Q: The target is an IrrE N-terminal-like domain-containing protein from Gammaproteobacteria.

Target sequence: MKHRKLGNKVTPLSRDKIKMQANRLRNVLGIAKPEVDVCRLLDIFMEYEIASYEVVEDDELGEEEAVTYPDEGRIVIKQSIYDGAAAGDGHCRFTIAHEFGHLFLHKNQIHHSYARNRREHKVFEDSEWQADEFASAFLIDDTLINASDDIQSVAEKFGVSRTAAGMKLKKIR

Starting minibinder: KKELLKKYVAENDYDQIISLIDDDDDDDDEIASLIDENIDDRSILRHLFIYYLSKGNIELAKFLLRKLK

The two are predicted to dock like this:
Amino acid sequence: MKHRKLGNKVTPLSRDKIKMQANRLRNVLGIAKPEVDVCRLLDIFMEYEIASYEVVEDDELGEEEAVTYPDEGRIVIKQSIYDGAAAGDGHCRFTIAHEFGHLFLHKNQIHHSYARNRREHKVFEDSEWQADEFASAFLIDDTLINASDDIQSVAEKFGVSRTAAGMKLKKIR
Amino acid sequence: KKELLKKYVAENDYDQIISLIDDDDDDDDEIASLIDENIDDRSILRHLFIYYLSKGNIELAKFLLRKLK
Repeated sequence: MKHRKLGNKVTPLSRDKIKMQANRLRNVLGIAKPEVDVCRLLDIFMEYEIASYEVVEDDELGEEEAVTYPDEGRIVIKQSIYDGAAAGDGHCRFTIAHEFGHLFLHKNQIHHSYARNRREHKVFEDSEWQADEFASAFLIDDTLINASDDIQSVAEKFGVSRTAAGMKLKKIR
Repeated sequence: KKELLKKYVAENDYDQIISLIDDDDDDDDEIASLIDENIDDRSILRHLFIYYLSKGNIELAKFLLRKLK
């Protein structure tokens, strides 16, 4: 069970719309294999100038594992997170995919972020919830989940944590 | 239409650019031609890529990705 920190208020998106966007991105990028190589995608995004990224010493980001500036098209990632993702760690890979969610879903949201009163907002309006939903849908193509799959086989097939696999299976079953 | 598009491209006015080029009656090839002929700015191309991706137009999104290369 993951506790999601409160994000910014953004344009609302349903889980289904976020899944459609993740599937569209995977299709456009030609990703056919179950395990998504998020580190290679960082390089592809930089090559096509979709987004730049930089890897920084862990203490440069404090409590944040990574940060995205969607309107700048810029992602900053802790060294430990990047190295973990390159080594196949499910949490680190999820953290990077979460930043892709900010990149693709949260451009032009400045009007919402100016709300200094920190208005209460719904889950479908929360940027961190949306980024988590994007990461889950992007890393776990549920069209590749068979009826016989369980938490362990989903985690292995898609290279995600057992927690992420369990949460995904709970949503579709 | 071309003069107005030149103005909005120079201003990076994404909403007005989309209003001019994204005609519901045009097919993807016609829209792609208009982009090819009038838009080289990479920040505009990136914005259009994200726009057509969000609209579900996979063919234009792929075209824009190739143009960004």

A: All structures and effects described here come from a prediction model and may not reflect real binding.

Q: Does G56Y sacrifice binding strength?

A: Yes, a large loss is predicted. The binder's Gly56 sits in a loop, grazing the target's Arg24, and with tyrosine the complex cannot be modelled reliably. The loop may need glycine's flexibility or lack room for a ring.

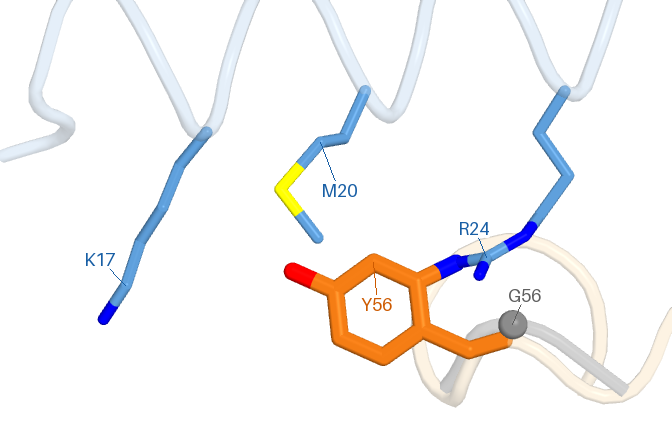
G56Y near the target's Lys17, Met20 and Arg24, with the old side chain gray, the new one orange and target residues blue. Only one of the repeated predictions is pictured each time, with dashes for its possible hydrogen bonds; only those that persist from model to model count as bonds in the text.

Q: Is L68M better, worse or the same for binding, compared with the starting design?

A: Better, as predicted, so it is kept. Leu68, in the binder's fifth helix, only brushes the target's Tyr48 and Ile50, whereas methionine rests against Ile50. Its longer, flexible chain probably reaches that hydrophobic surface more easily. The gain comes although the binder's Arg46 loses its hydrogen bond to the target's Glu49 backbone.

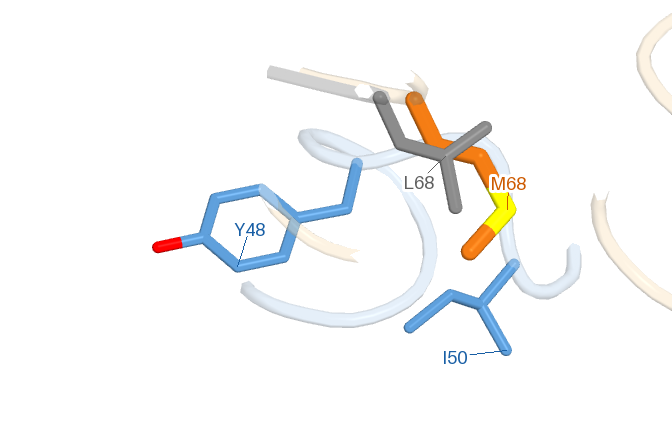
L68M beside the target's Tyr48 and Ile50.

Q: Would S43T count as an affinity-maturing mutation?

A: No, predicted affinity falls below that of the best design so far. Neither serine nor threonine here, in the binder's fourth helix, keeps a steady hold on the target. Elsewhere, the binder's Leu53 loses contact with the target's Gln21, and Met68 with the target's Ile50. Threonine's branching may disturb the helix.

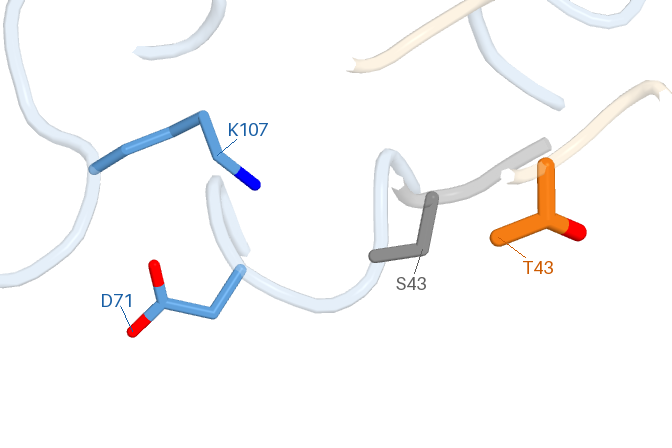
S43T near the target's Asp71 and Lys107.

Q: Does D28N weaken binding?

A: No, modelled binding looks about the same, and Asp28 stays. This position in the binder's third helix has no lasting target contact, with or without its charge.

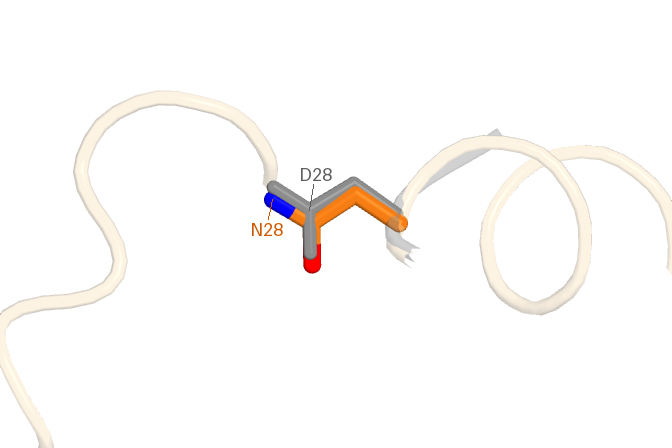
D28N, with no target residue close enough to draw.

Q: How would you characterise the effect of S54Q?

A: Neutral: predicted binding hardly changes, and serine stays. Ser54, in the binder's fourth helix, makes a backbone hydrogen bond to the target's Arg24. Glutamine keeps it, adds a backbone bond and packing with the target's Gln21, and bonds to the target's Phe104 backbone. The binder's Leu53 loses Gln21, however, which may offset the additions.

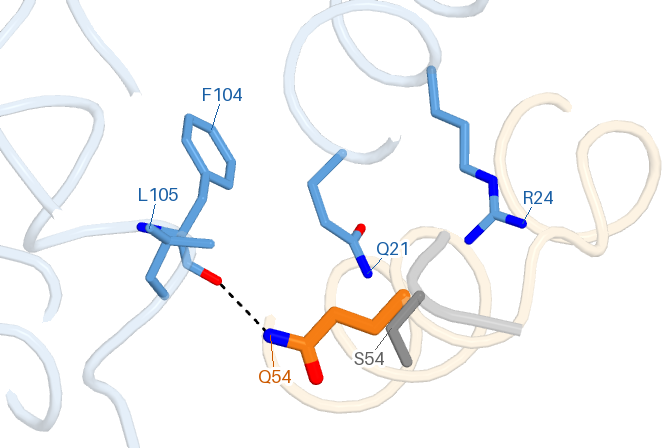
S54Q among the target's Gln21, Arg24, Phe104 and Leu105.

Q: Does L65Y cost binding strength?

A: No, predicted strength improves, making L68M/L65Y the best design so far. Leu65, in the binder's fifth helix, lies against the target's Tyr48 and Ile50. Tyrosine keeps these and also reaches the target's Val28 and Leu29, so its broad ring seems to cover more of a hydrophobic patch. The binder's Lys62 also gains contact with the target's Asn27.

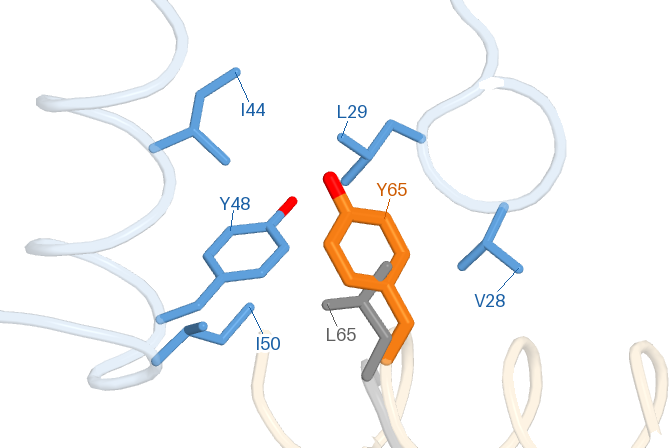
L65Y with the target's Val28, Leu29, Ile44, Tyr48 and Ile50.

Q: Is R46Q better, worse or the same as the best design so far?

A: Far worse in the prediction. Arg46, in the binder's fourth helix, leans on Ile50 in a target loop, close to the target's positively charged Lys107. Glutamine would remove that like-charge pairing, yet no dependable binding arrangement emerges. Arginine's long side chain may matter more than any repulsion.

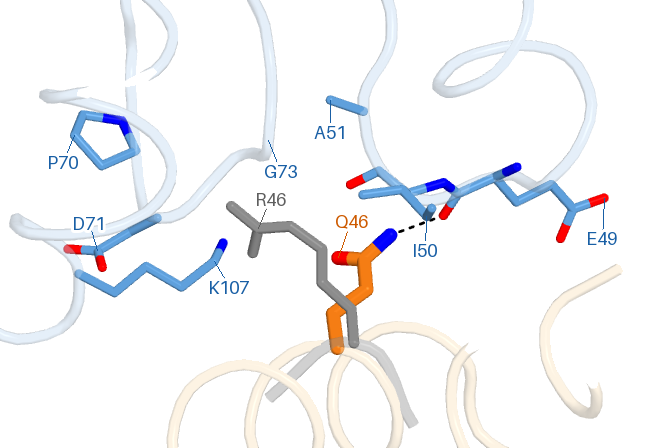
R46Q near the target's Glu49, Ile50, Asp71 and Lys107.

Q: Would Q16K mature affinity?

A: No, expected affinity stays about flat, and the mutation is dropped. Neither glutamine nor lysine at this spot in the binder's second helix steadily engages the target, so the added charge has no evident partner there.

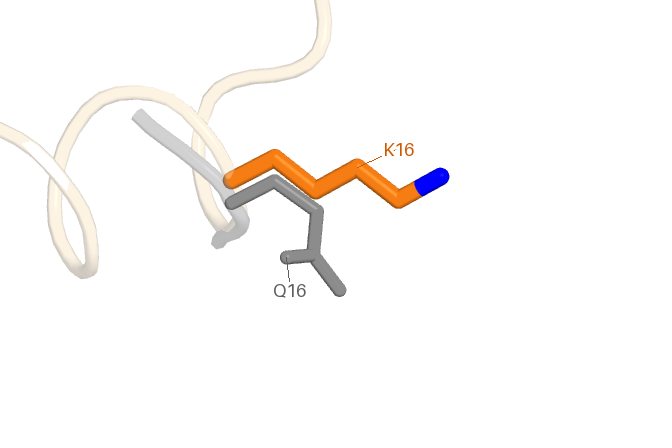
Q16K, with no target residue near enough to show.

Q: Is binding weakened by K69Y?

A: Yes, severely, according to the model. Lys69, the binder's last residue, lies against the target's Tyr48. With tyrosine, the binder's placement becomes uncertain. A slender, flexible chain may fit here where a rigid ring cannot, or the positive charge may matter.

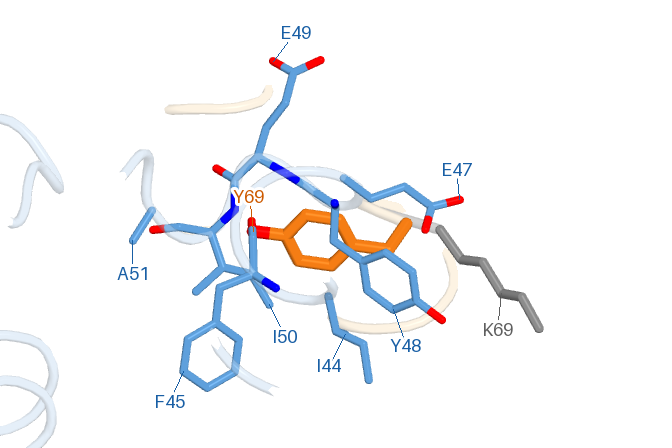
K69Y laid onto the earlier design's pose, near the target's Ile44, Glu47, Tyr48 and Ile50.

Q: Characterise the effect of S54G on binding.

A: Neutral: computed binding is essentially unaltered, so serine remains. In the best design so far, the binder's Ser54 backbone bonds to the target's Gln21 and Arg24, and glycine retains the bond to Arg24. Serine, glutamine and glycine all make that bond, suggesting that the backbone matters more than the side chain.

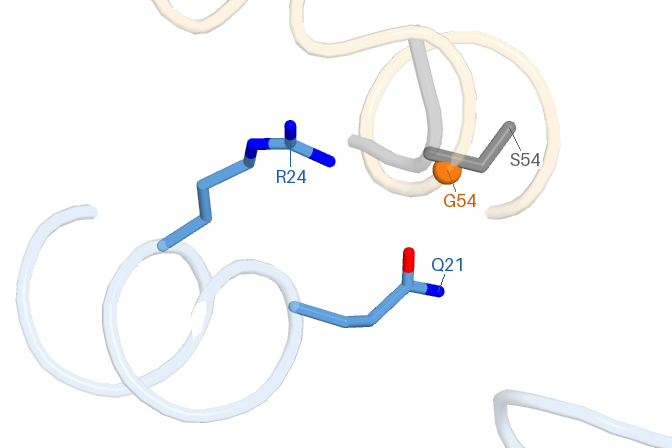
S54G beside the target's Gln21 and Arg24.

Q: Does R42Q give up binding strength?

A: Yes, a great deal is predicted to go. Arg42, in the binder's fourth helix, rests against the target's Glu49, with which it forms a salt bridge in the starting design. Glutamine leaves the model unsure how the proteins meet. A long, positive side chain probably suits this acidic neighbour better than a shorter, neutral one.

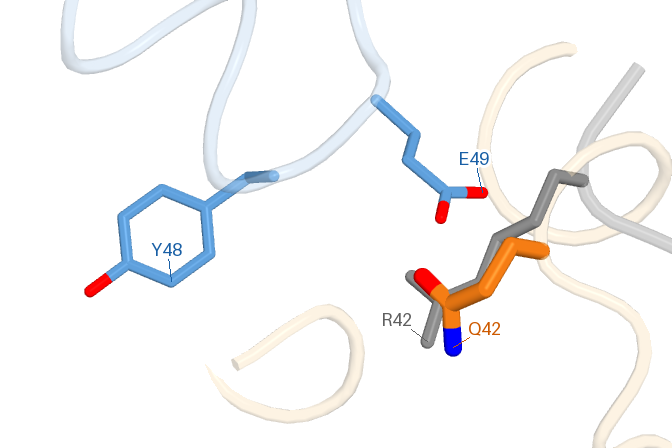
R42Q next to the target's Tyr48 and Glu49.

Q: Is M68I better, worse or the same for binding?

A: Much worse, the model predicts. The binder's Met68 touches the target's Ile50, while isoleucine yields no trustworthy complex. Methionine outperforms both leucine and isoleucine, so an unbranched chain with some reach seems to count for more than hydrophobicity alone.

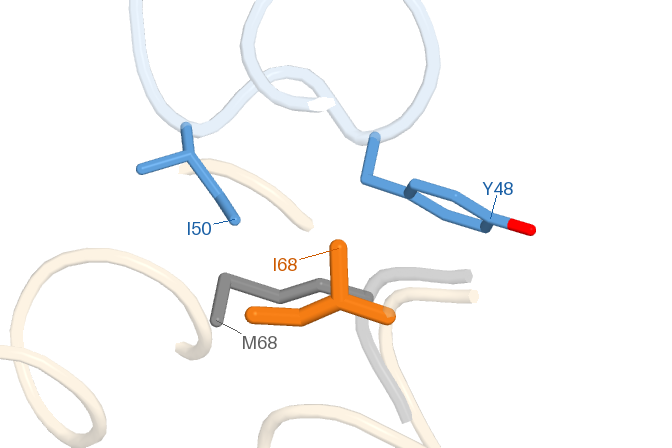
M68I beside the target's Tyr48 and Ile50.

Q: Could L53F be called affinity-maturing?

A: No, it sharply erodes predicted affinity. Leu53, in the binder's fourth helix, nestles among the target's Arg24, Leu25 and Phe104, with a backbone hydrogen bond to Arg24. With phenylalanine, the binder finds no convincing position. The ring may be the wrong shape for this site.

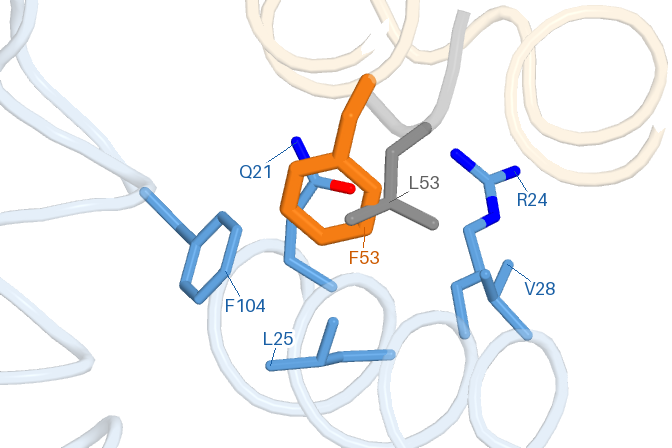
L53F among the target's Gln21, Arg24, Leu25, Val28 and Phe104.

Q: Does L53W weaken binding?

A: Yes, it is expected to do so greatly. Tryptophan keeps leucine's packing partners and adds contact with the target's Gln21, including a hydrogen bond to its backbone, but loses the backbone bond to Arg24. The binder's Ile50 also meets the target's Lys107. These contacts do not readily explain so large a drop, though both aromatic mutants suggest that leucine's smaller shape fits better.

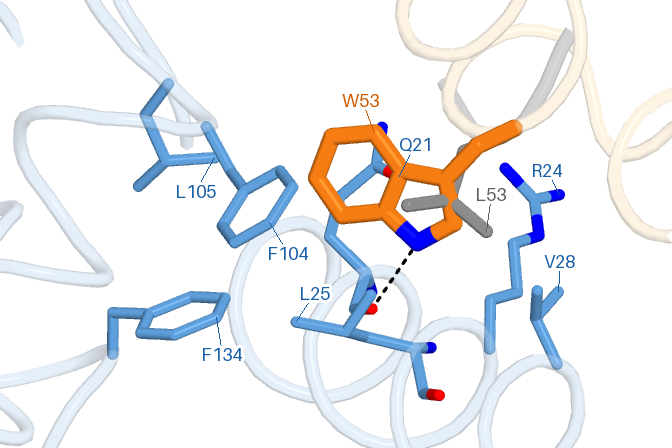
L53W with the target's Gln21, Arg24, Leu25, Val28 and Phe104.

Q: What is the effect of K62H on binding?

A: Strongly unfavourable in the prediction. Lys62, in the binder's fifth helix, lies along Asn27 and Val28 of a target helix. Histidine touches Arg24 and Val28 instead, and the whole binder sits differently. The shorter ring may be unable to support the earlier arrangement.

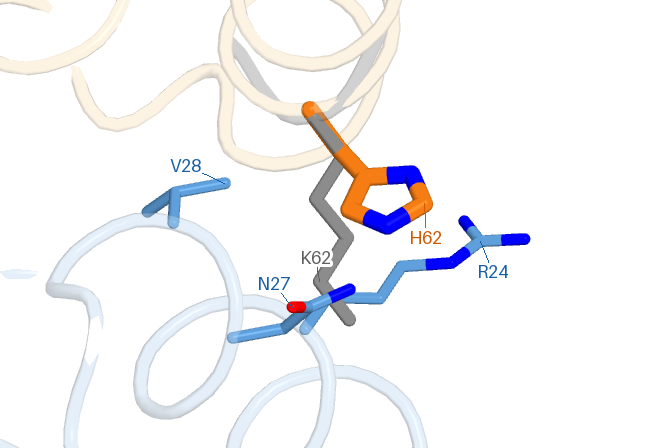
K62H near the target's Arg24, Asn27 and Val28, with the old binder laid onto the new pose.

Q: Does A61T sacrifice binding strength?

A: No, predicted strength rises, and the mutation is kept. Ala61, in the binder's fifth helix, only skims the target's Val28, whereas threonine settles against it, perhaps filling a small gap with its methyl group. The binder's Phe49 also gains contact with the target's Leu25.

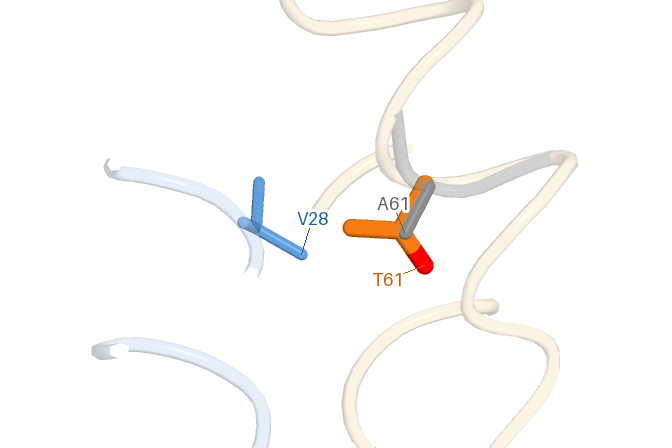
A61T beside the target's Val28.

Q: Which design is best overall?

A: A61T/L65Y/L68M, which is predicted to bind far better than the starting design, with a confidently modelled interface.

Its sequence: KKELLKKYVAENDYDQIISLIDDDDDDDDEIASLIDENIDDRSILRHLFIYYLSKGNIELTKFLYRKMK

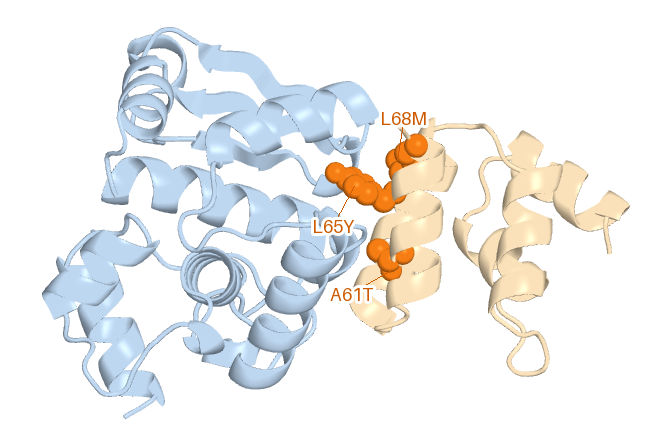
The final complex, with the target pale blue, the binder pale orange and side chains that differ from the start as orange spheres.

Q: What does this target want from a binder?

A: The predictions favour close hydrophobic packing from the binder's fourth and fifth helices. On the fourth, Phe49, Ile50 and Leu53 together cover the target's Leu25, Val28 and Phe104, with leucine preferred at 53. On the fifth, they favour a small threonine at 61 against Val28, a broad tyrosine at 65 spanning Val28, Leu29, Tyr48 and Ile50, and a flexible methionine at 68 reaching Ile50.

Around these, they favour long, positive side chains on the binder: Arg42 by the target's Glu49, Arg46 by Ile50, Lys62 by Asn27 and Lys69 by Tyr48. Binder positions 16, 28 and 54 tolerate the mutations tried, with 54 bonding through its backbone.

They argue against aromatic rings at 53, 56, 62 and 69, glutamine in place of either arginine, and branching near the backbone at 43 or 68. Added bulk is predicted to help where it extends existing packing along the fifth helix, but extra contacts alone do not assure a gain.